Student: The target is a peptidyl-prolyl cis-trans isomerase.

Target sequence: MADEQLPTGWEKRLSRSTGQHYYLNVYTKESQWDVPDKPAEPVSSSGPEQVQCSHLLVKHKDSRRPSSWREENITRTKDEALELVKSYREQIVQGKASFADLASKYSDCSSAKRGGDLGSFKRGAMQKPFEEASFALKVGELSEPVFTDSGVHIILRTV

Starting minibinder: MFEKFKKEMEKLPEKDKEKIWELFKLGKYEEVRKELKRLMKKYGLPDSEFLEEIEEMKIYLRQFANEYFQ

This is the structural model for those sequences.
């Protein structure tokens, strides 16, 4: 396909360090390597400026890096990871286990050492599906399973 | 270029990497750039071209942080 002009609201920029192009959303000021496939929308600012969340991550064989402090070579499938996350979520919802306890034991993220605590963050820091889920939560709310390149998460908003 | 960046970041002490990440999470990108430059000099690491442009720095750091959560 011949290069088309970019969707509205994106600017094509040249990386000095790689010689490759990247794309800037003129409204959010976020950049990405991938060519955007949707127009950038003017932002009507609503919701919190920053949140504090914890997460529990279960990786699978197709994760970007299928390795963790728990397991050098992760072989479970994406579906198996989802089932584990659902099981952990159910235990939390039923009050049978605390989020922090399960994250400390079973999360494939290094934040497991802090009970899954990621601290506070603004938009632009996390992977987009994670960010969108996190900012949609009310304080104290536990997300449905969320998929990113890292694996399958459940997210708890604490602030 | 990400692999070169990743190798340089991995040479920093864990405490310094955590500080960079905390600043980045709060959107303090100029502070991140200044601190990374300071740390690279402090530890004798090569000057990184990605630190010349905030937008490139953000892309590389976000990608590095994705692996950090792993």
């Amino acid at each position: 396909m011949a290069d088309e002009q970019l969707p509205t609201g994106w600017e094509k920029r040249l990386s000095r360090s790689t010689g490759q192009h990247y794309y800037l959303n003129v409204y959010t000021k976020e950049s990405q390597w991938d060519v955007p496939d949707k127009p950038a929308e003017p932002v009507s600012s609503s919701g919190p400026e920053q949140v504090q969340c914890s997460h529990l991550l279960v990786k699978h064989k197709d994760s970007r890096r299928p390795s963790s402090w728990r397991e050098e070579n992760i072989t479970r499938t994406k579906d198996e990871a989802l089932e584990l996350v659902k099981s952990y979520r159910e235990q939390i919802v039923q009050g049978k286990a605390s989020f922090a306890d399960l994250a400390s034991k079973y999360s494939d993220c290094s934040s497991a050492k802090r009970g899954g605590d990621l601290g506070s963050f603004k938009r632009g820091a996390m992977q987009k599906p994670f960010e969108e889920a996190s900012f949609a939560l009310k304080v104290g709310e536990l997300s449905e399973p969320v998929f990113t390149d890292s694996g399958v998460h459940i997210i708890l908003r604490t602030v | 270029m990400f692999e070169k960046f990743k190798k340089e970041m991995e040479k920093l002490p864990e405490k310094d990497k955590e500080k960079i990440w905390e600043l980045f999470k709060l959107g303090k990108y100029e502070e991140v750039r200044k601190e990374l430059k300071r740390l690279m000099k402090k530890y004798g690491l090569p000057d990184s071209e990605f630190l010349e442009e905030i937008e490139e720095m953000k892309i590389y750091l976000r990608q590095f942080a994705n692996e950090y959560f792993q």

All structures and binding changes here are computed predictions, not observations.

With p.Glu22Lys and p.Lys58Arg, does the binder become less sticky toward the target?

Tutor: Yes, it is predicted to be less sticky. In the parent, binder Glu22 has no stable contact, while Lys58 hydrogen-bonds to the backbone of target Lys29. The mutant cannot be placed reliably, so the cause is unclear.

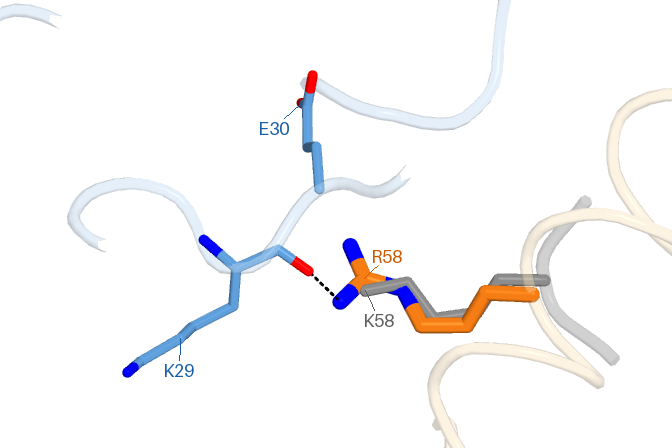
The p.Lys58Arg swap beside target Lys29 and Glu30, with the old side chain gray, the new one orange and target residues blue. Throughout, dashed lines are the polar contacts of just the one model drawn; only those that persist from model to model count as bonds in the text.

Student: Are p.Glu55Gln and p.Ile59Ala predicted to strengthen or weaken binding?

Tutor: Predicted to weaken it. In binder helix 4, Glu55 hydrogen-bonds to target Ser31, and Ile59 rests against target Tyr22, Ser31 and Trp33. Alanine may cover those rings poorly, but the swaps come together and the mutant's position is uncertain.

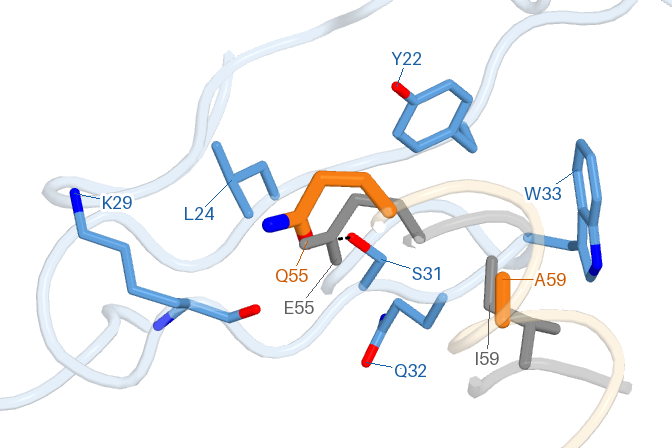
The p.Glu55Gln and p.Ile59Ala swaps near target Tyr22, Ser31 and Trp33.

Student: If we swap in p.Glu18Asp and p.Asn66Asp, does the binder hold on any differently?

Tutor: Yes, it is expected to lose hold. Binder residue 18 loses a faint contact with target Lys113. Binder Asp66 keeps asparagine's contact with target Gln127 and adds a salt bridge to Arg64, while binder Glu55 leaves target Tyr22. A new charge pair is no guarantee of improvement.

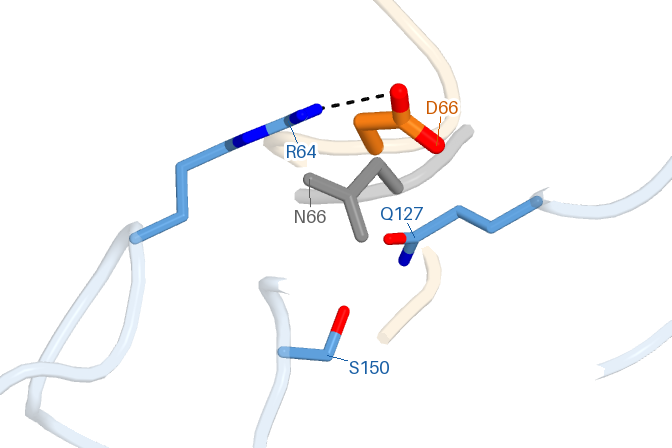
The p.Asn66Asp swap with target Arg64, Gln127 and Ser150.

Student: Does p.Gln70Phe reduce how well the binder holds on?

Tutor: No, the predicted hold becomes far firmer, and this mutant is the new parent. The binder's terminal glutamine hydrogen-bonds to target Ser150. Phenylalanine instead nestles against target His55, Leu118 and Met126, while its backbone keeps a hydrogen bond to target Arg65 and gains one to Lys59. Burying a ring in this largely nonpolar patch probably outweighs the lost polar contact.

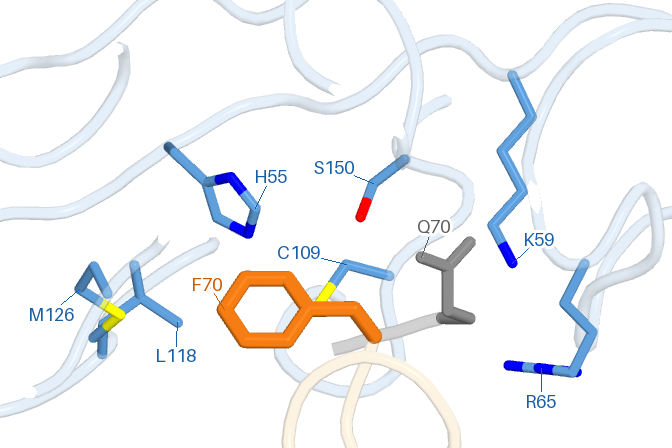
The p.Gln70Phe swap among target His55, Leu118, Met126 and Ser150.

Student: Do p.Glu53Asn and p.Phe69Leu make the binder less sticky?

Tutor: Yes, less sticky in the model. Binder loop residue Glu53 lies against target Arg16 and hydrogen-bonds to Tyr22, whereas the shorter, neutral asparagine only grazes Tyr22. Binder residue 69 keeps its backbone bond to target Ser110. The loop's losses may matter, but neither swap is isolated.

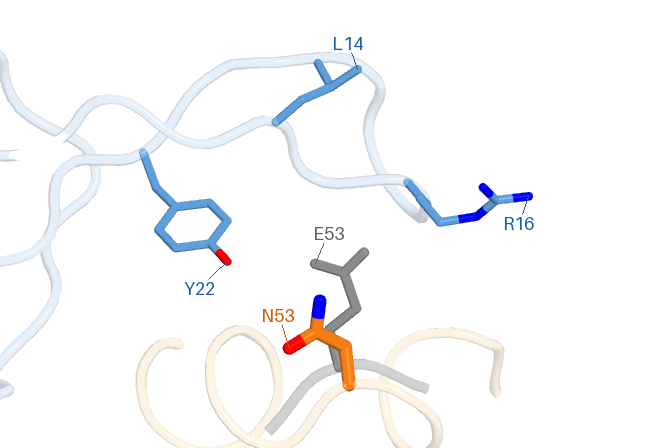
The p.Glu53Asn swap near target Arg16 and Tyr22.

Student: Should p.Gly27Trp with p.Arg62Tyr strengthen or weaken binding?

Tutor: The pair is predicted to weaken it greatly. Binder Gly27 sits in a loop skimming target Lys122, and binder Arg62 hydrogen-bonds to the backbone of target Gly124. Bulky rings might fit either site badly, though the mutant has no trustworthy placement to confirm that.

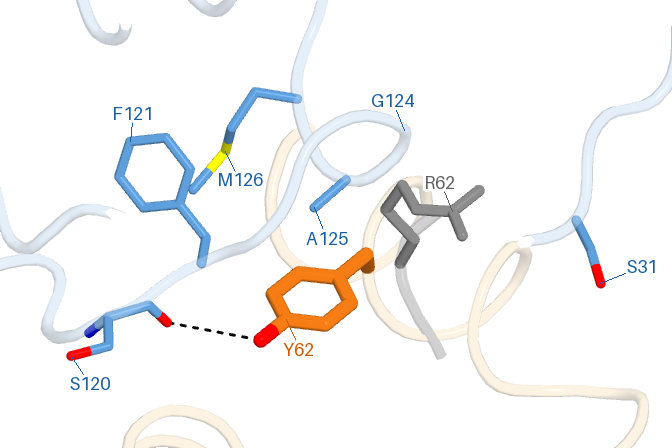
The p.Arg62Tyr swap with target Gly124, Ala125 and Met126.

Student: With p.Phe24Leu, does the binder hold on any differently?

Tutor: Yes, it loses hold in the prediction. Phe24, in binder helix 2, presses against target Ala125, which leucine scarcely reaches. The larger ring probably fills that space better, and a new salt bridge from binder Glu67 to target Arg64 does not compensate.

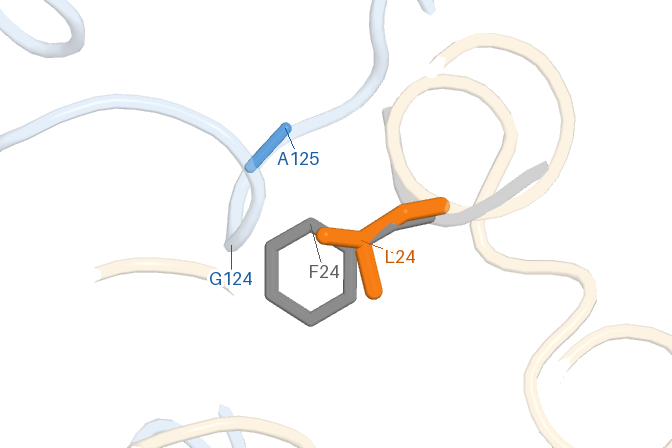
The p.Phe24Leu swap beside target Gly124 and Ala125.

Student: Do p.Glu55Gln and p.Arg62Lys reduce the hold?

Tutor: No, the modelled hold becomes firmer, and both swaps carry forward. Binder Gln55 keeps glutamate's contacts with target Tyr22, Leu24 and Ser31. Binder Lys62 retains the bond to target Gly124, adds one to the Met126 backbone, and shifts its packing from Ala125 to Met126. The slimmer lysine may suit this target loop, though removing the charge at binder position 55 could also contribute.

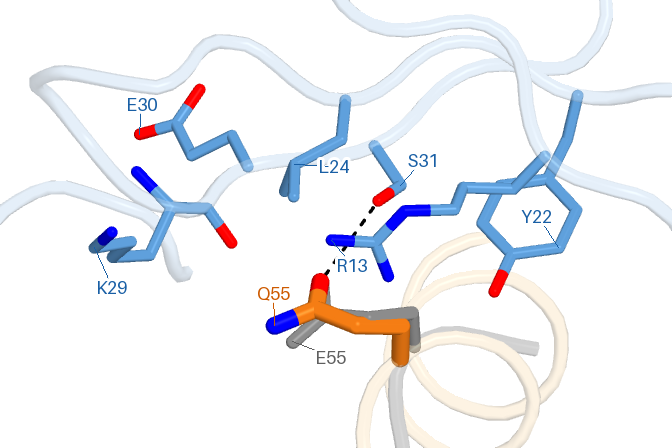
The p.Glu55Gln swap near target Tyr22, Leu24 and Ser31.

Student: Is the p.Phe69Tyr mutant less sticky?

Tutor: No, it is predicted to be about equally sticky, so the parent stays. Either binder residue hydrogen-bonds to target Ser110 through its backbone, and the added hydroxyl finds no target partner.

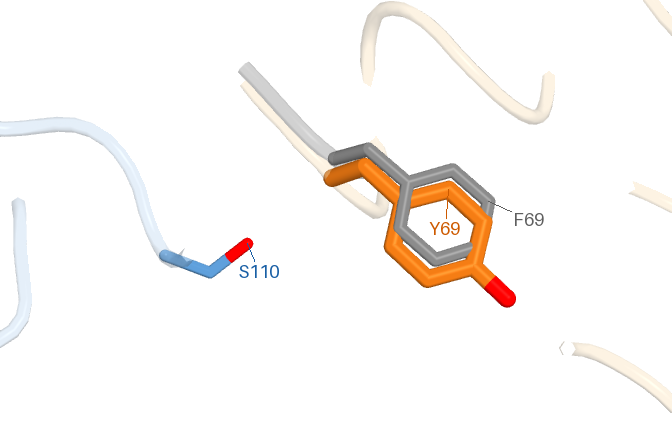
The p.Phe69Tyr swap beside target Ser110.

Student: Are p.Ile59Met and p.Gln63Arg expected to strengthen or weaken binding?

Tutor: Expected to strengthen it, and this mutant becomes the parent. Binder Met59 keeps isoleucine's contacts with target Tyr22, Ser31 and Trp33 and also reaches Gln32. Binder Lys62 gains a salt bridge to target Glu30. Binder Arg63 replaces a lightly touching glutamine and puts positive charge near target Arg64, which looks unfavorable. The long, flexible methionine is thus the likelier help, but that is an inference.

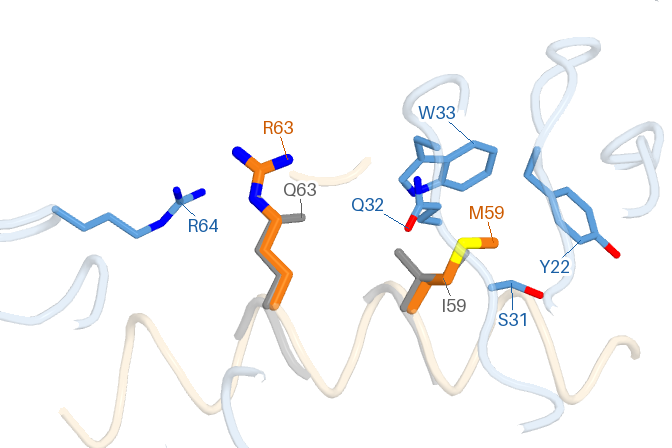
The p.Ile59Met and p.Gln63Arg swaps with target Tyr22, Gln32, Trp33 and Arg64.

Student: If we swap in p.Arg63Glu and p.Glu67His, does the hold change?

Tutor: Not really; the computed hold is much as before, and the parent stays. Binder Glu63 turns the like-charge pairing with target Arg64 into a salt bridge, but binder His67 gives up glutamate's bridge to that same arginine and leans on target Arg65. The effects may cancel.

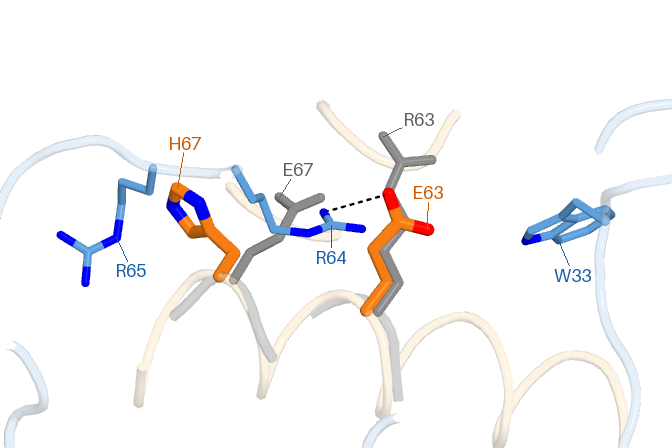
The p.Arg63Glu and p.Glu67His swaps near target Arg64 and Arg65.

Student: Does p.Met1Gln reduce the hold?

Tutor: No, the predicted hold is essentially unaffected, and the swap is not kept. The binder's first residue loses contact with target Thr18, and binder Lys62 loses its bridge to target Glu30, suggesting that neither interaction contributes much.

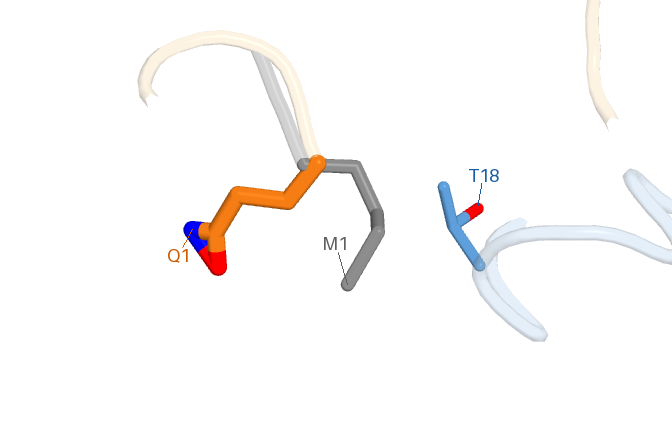
The p.Met1Gln swap beside target Thr18.

Student: With p.Lys25Glu and p.Phe50Tyr, does the binder become less sticky?

Tutor: Yes, far less sticky by prediction. Lys25, in binder helix 2, lies along target Phe121, Ala125 and Met126 and hydrogen-bonds to the Leu118 backbone. Binder Phe50 merely brushes target Ser17. Glutamate is shorter and cannot donate that bond, making it the main suspect, but the swaps are paired and the mutant's placement is unreliable.

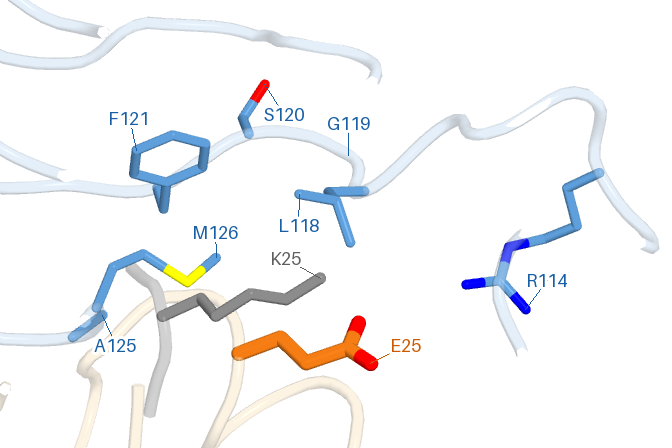
The p.Lys25Glu swap, laid onto the parent's pose, with target Leu118, Phe121, Ala125 and Met126.

Student: Do p.Glu53Leu and p.Phe69His strengthen or weaken binding?

Tutor: They are predicted to weaken it sharply. Binder Leu53 still touches target Arg16 but cannot form glutamate's salt bridge. Binder His69 stays bonded through its backbone to target Ser110, while binder Lys25 slips off target Met126. The lost charge pair may matter, as may the more polar ring at 69.

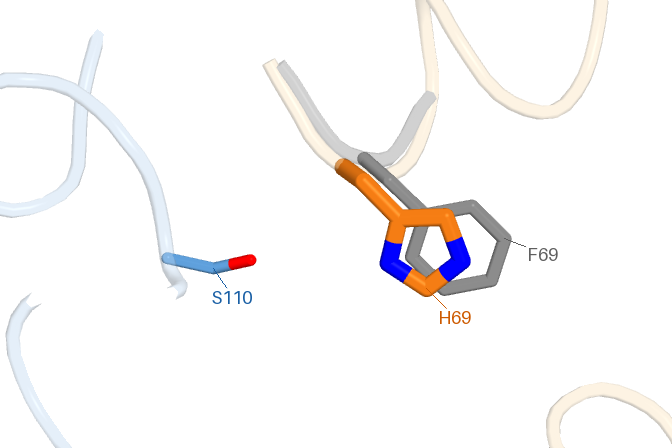
The p.Phe69His swap beside target Ser110.

Student: Does the p.Met59Asp mutant hold on any differently?

Tutor: Yes, it loses hold in the model. Binder Asp59 keeps none of methionine's packing against target Tyr22, Ser31, Gln32 and Trp33, and binder Gln55 loses its hydrogen bonds to target Lys29 and Ser31. A short, charged side chain seems ill suited to this aromatic surface.

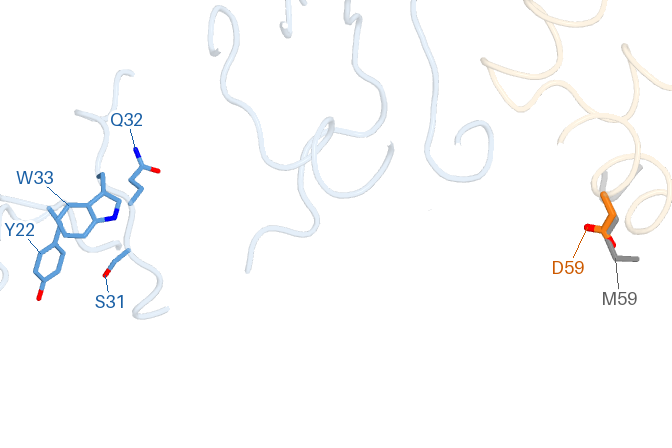
The p.Met59Asp swap with target Tyr22, Ser31, Gln32 and Trp33.

Student: Does p.Phe50Leu reduce the hold?

Tutor: No, the expected hold is about the same, and the parent stays. Either side chain in this binder loop only skims target Ser17, so there is apparently little to lose.

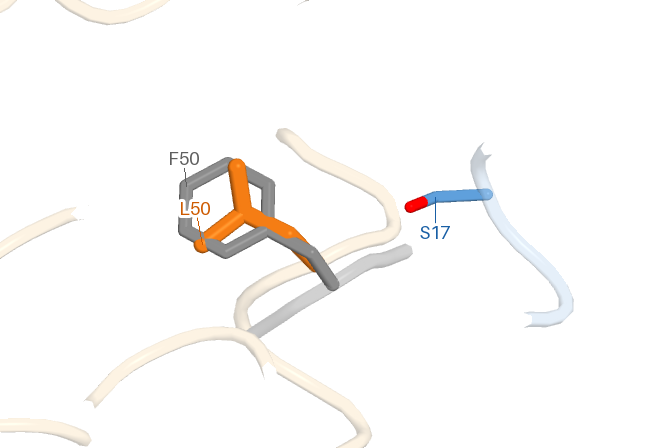
The p.Phe50Leu swap beside target Ser17.

Student: Do p.Leu26Met and p.Glu67Ser make the binder less sticky?

Tutor: No, it is modelled as about equally sticky, and neither swap is kept. Binder Met26 rests on target Ser120 as leucine does. Binder Ser67 keeps the backbone bond to target Arg65 but loses the salt bridge to Arg64. Binder Arg63 no longer sits close to target Arg64, which may offset that loss.

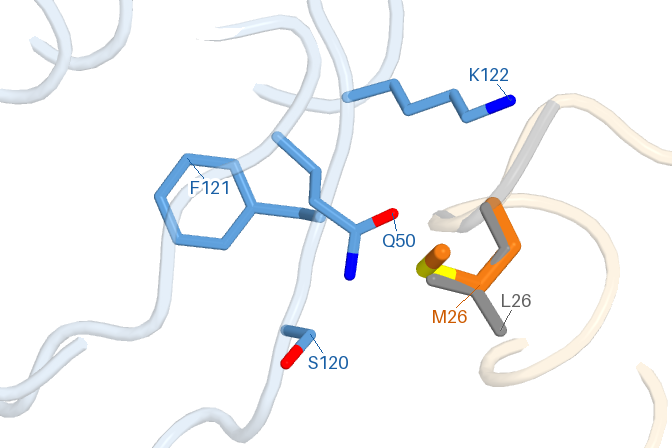
The p.Leu26Met swap near target Ser120, Phe121 and Lys122.

Student: Which design comes out best overall?

Tutor: The one carrying p.Glu55Gln, p.Ile59Met, p.Arg62Lys, p.Gln63Arg and p.Gln70Phe. It is predicted to bind far better than the start, with a confidently modelled interface.

Its sequence: MFEKFKKEMEKLPEKDKEKIWELFKLGKYEEVRKELKRLMKKYGLPDSEFLEEIQEMKMYLKRFANEYFF

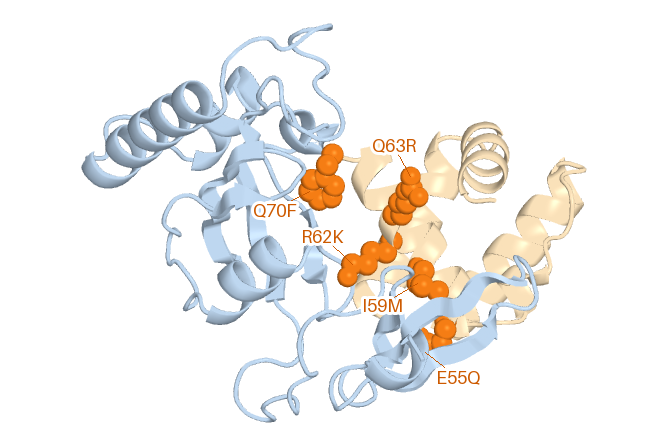
The whole final complex, with the target pale blue, the binder pale orange and the side chains that differ from the start as orange spheres.

Student: What does this target want from a binder?

Tutor: The predictions most clearly favor phenylalanine at binder position 70, against target His55, Leu118 and Met126. They also favor a sizeable nonpolar side chain such as methionine at binder 59, over target Tyr22 and Trp33, and phenylalanine at binder 24, against target Ala125.

Paired swaps give less certain support to lysines at binder 25 and 62, which bond to the target's backbone, and to glutamate at binder 53, facing target Arg16. Glutamine fits at binder 55, beside target Ser31. Binder positions 1, 26, 50, 63 and 67 tolerate some change, and 69 accepts phenylalanine or tyrosine.

The predictions argue against aspartate at binder 59 and leucine at 24. More tentatively, they disfavor alanine at 59, reversing the charge at 25, removing it at 53, and adding bulky rings at 27 and 62 together. New salt bridges to target Arg64 bring no net predicted gain in these mutants.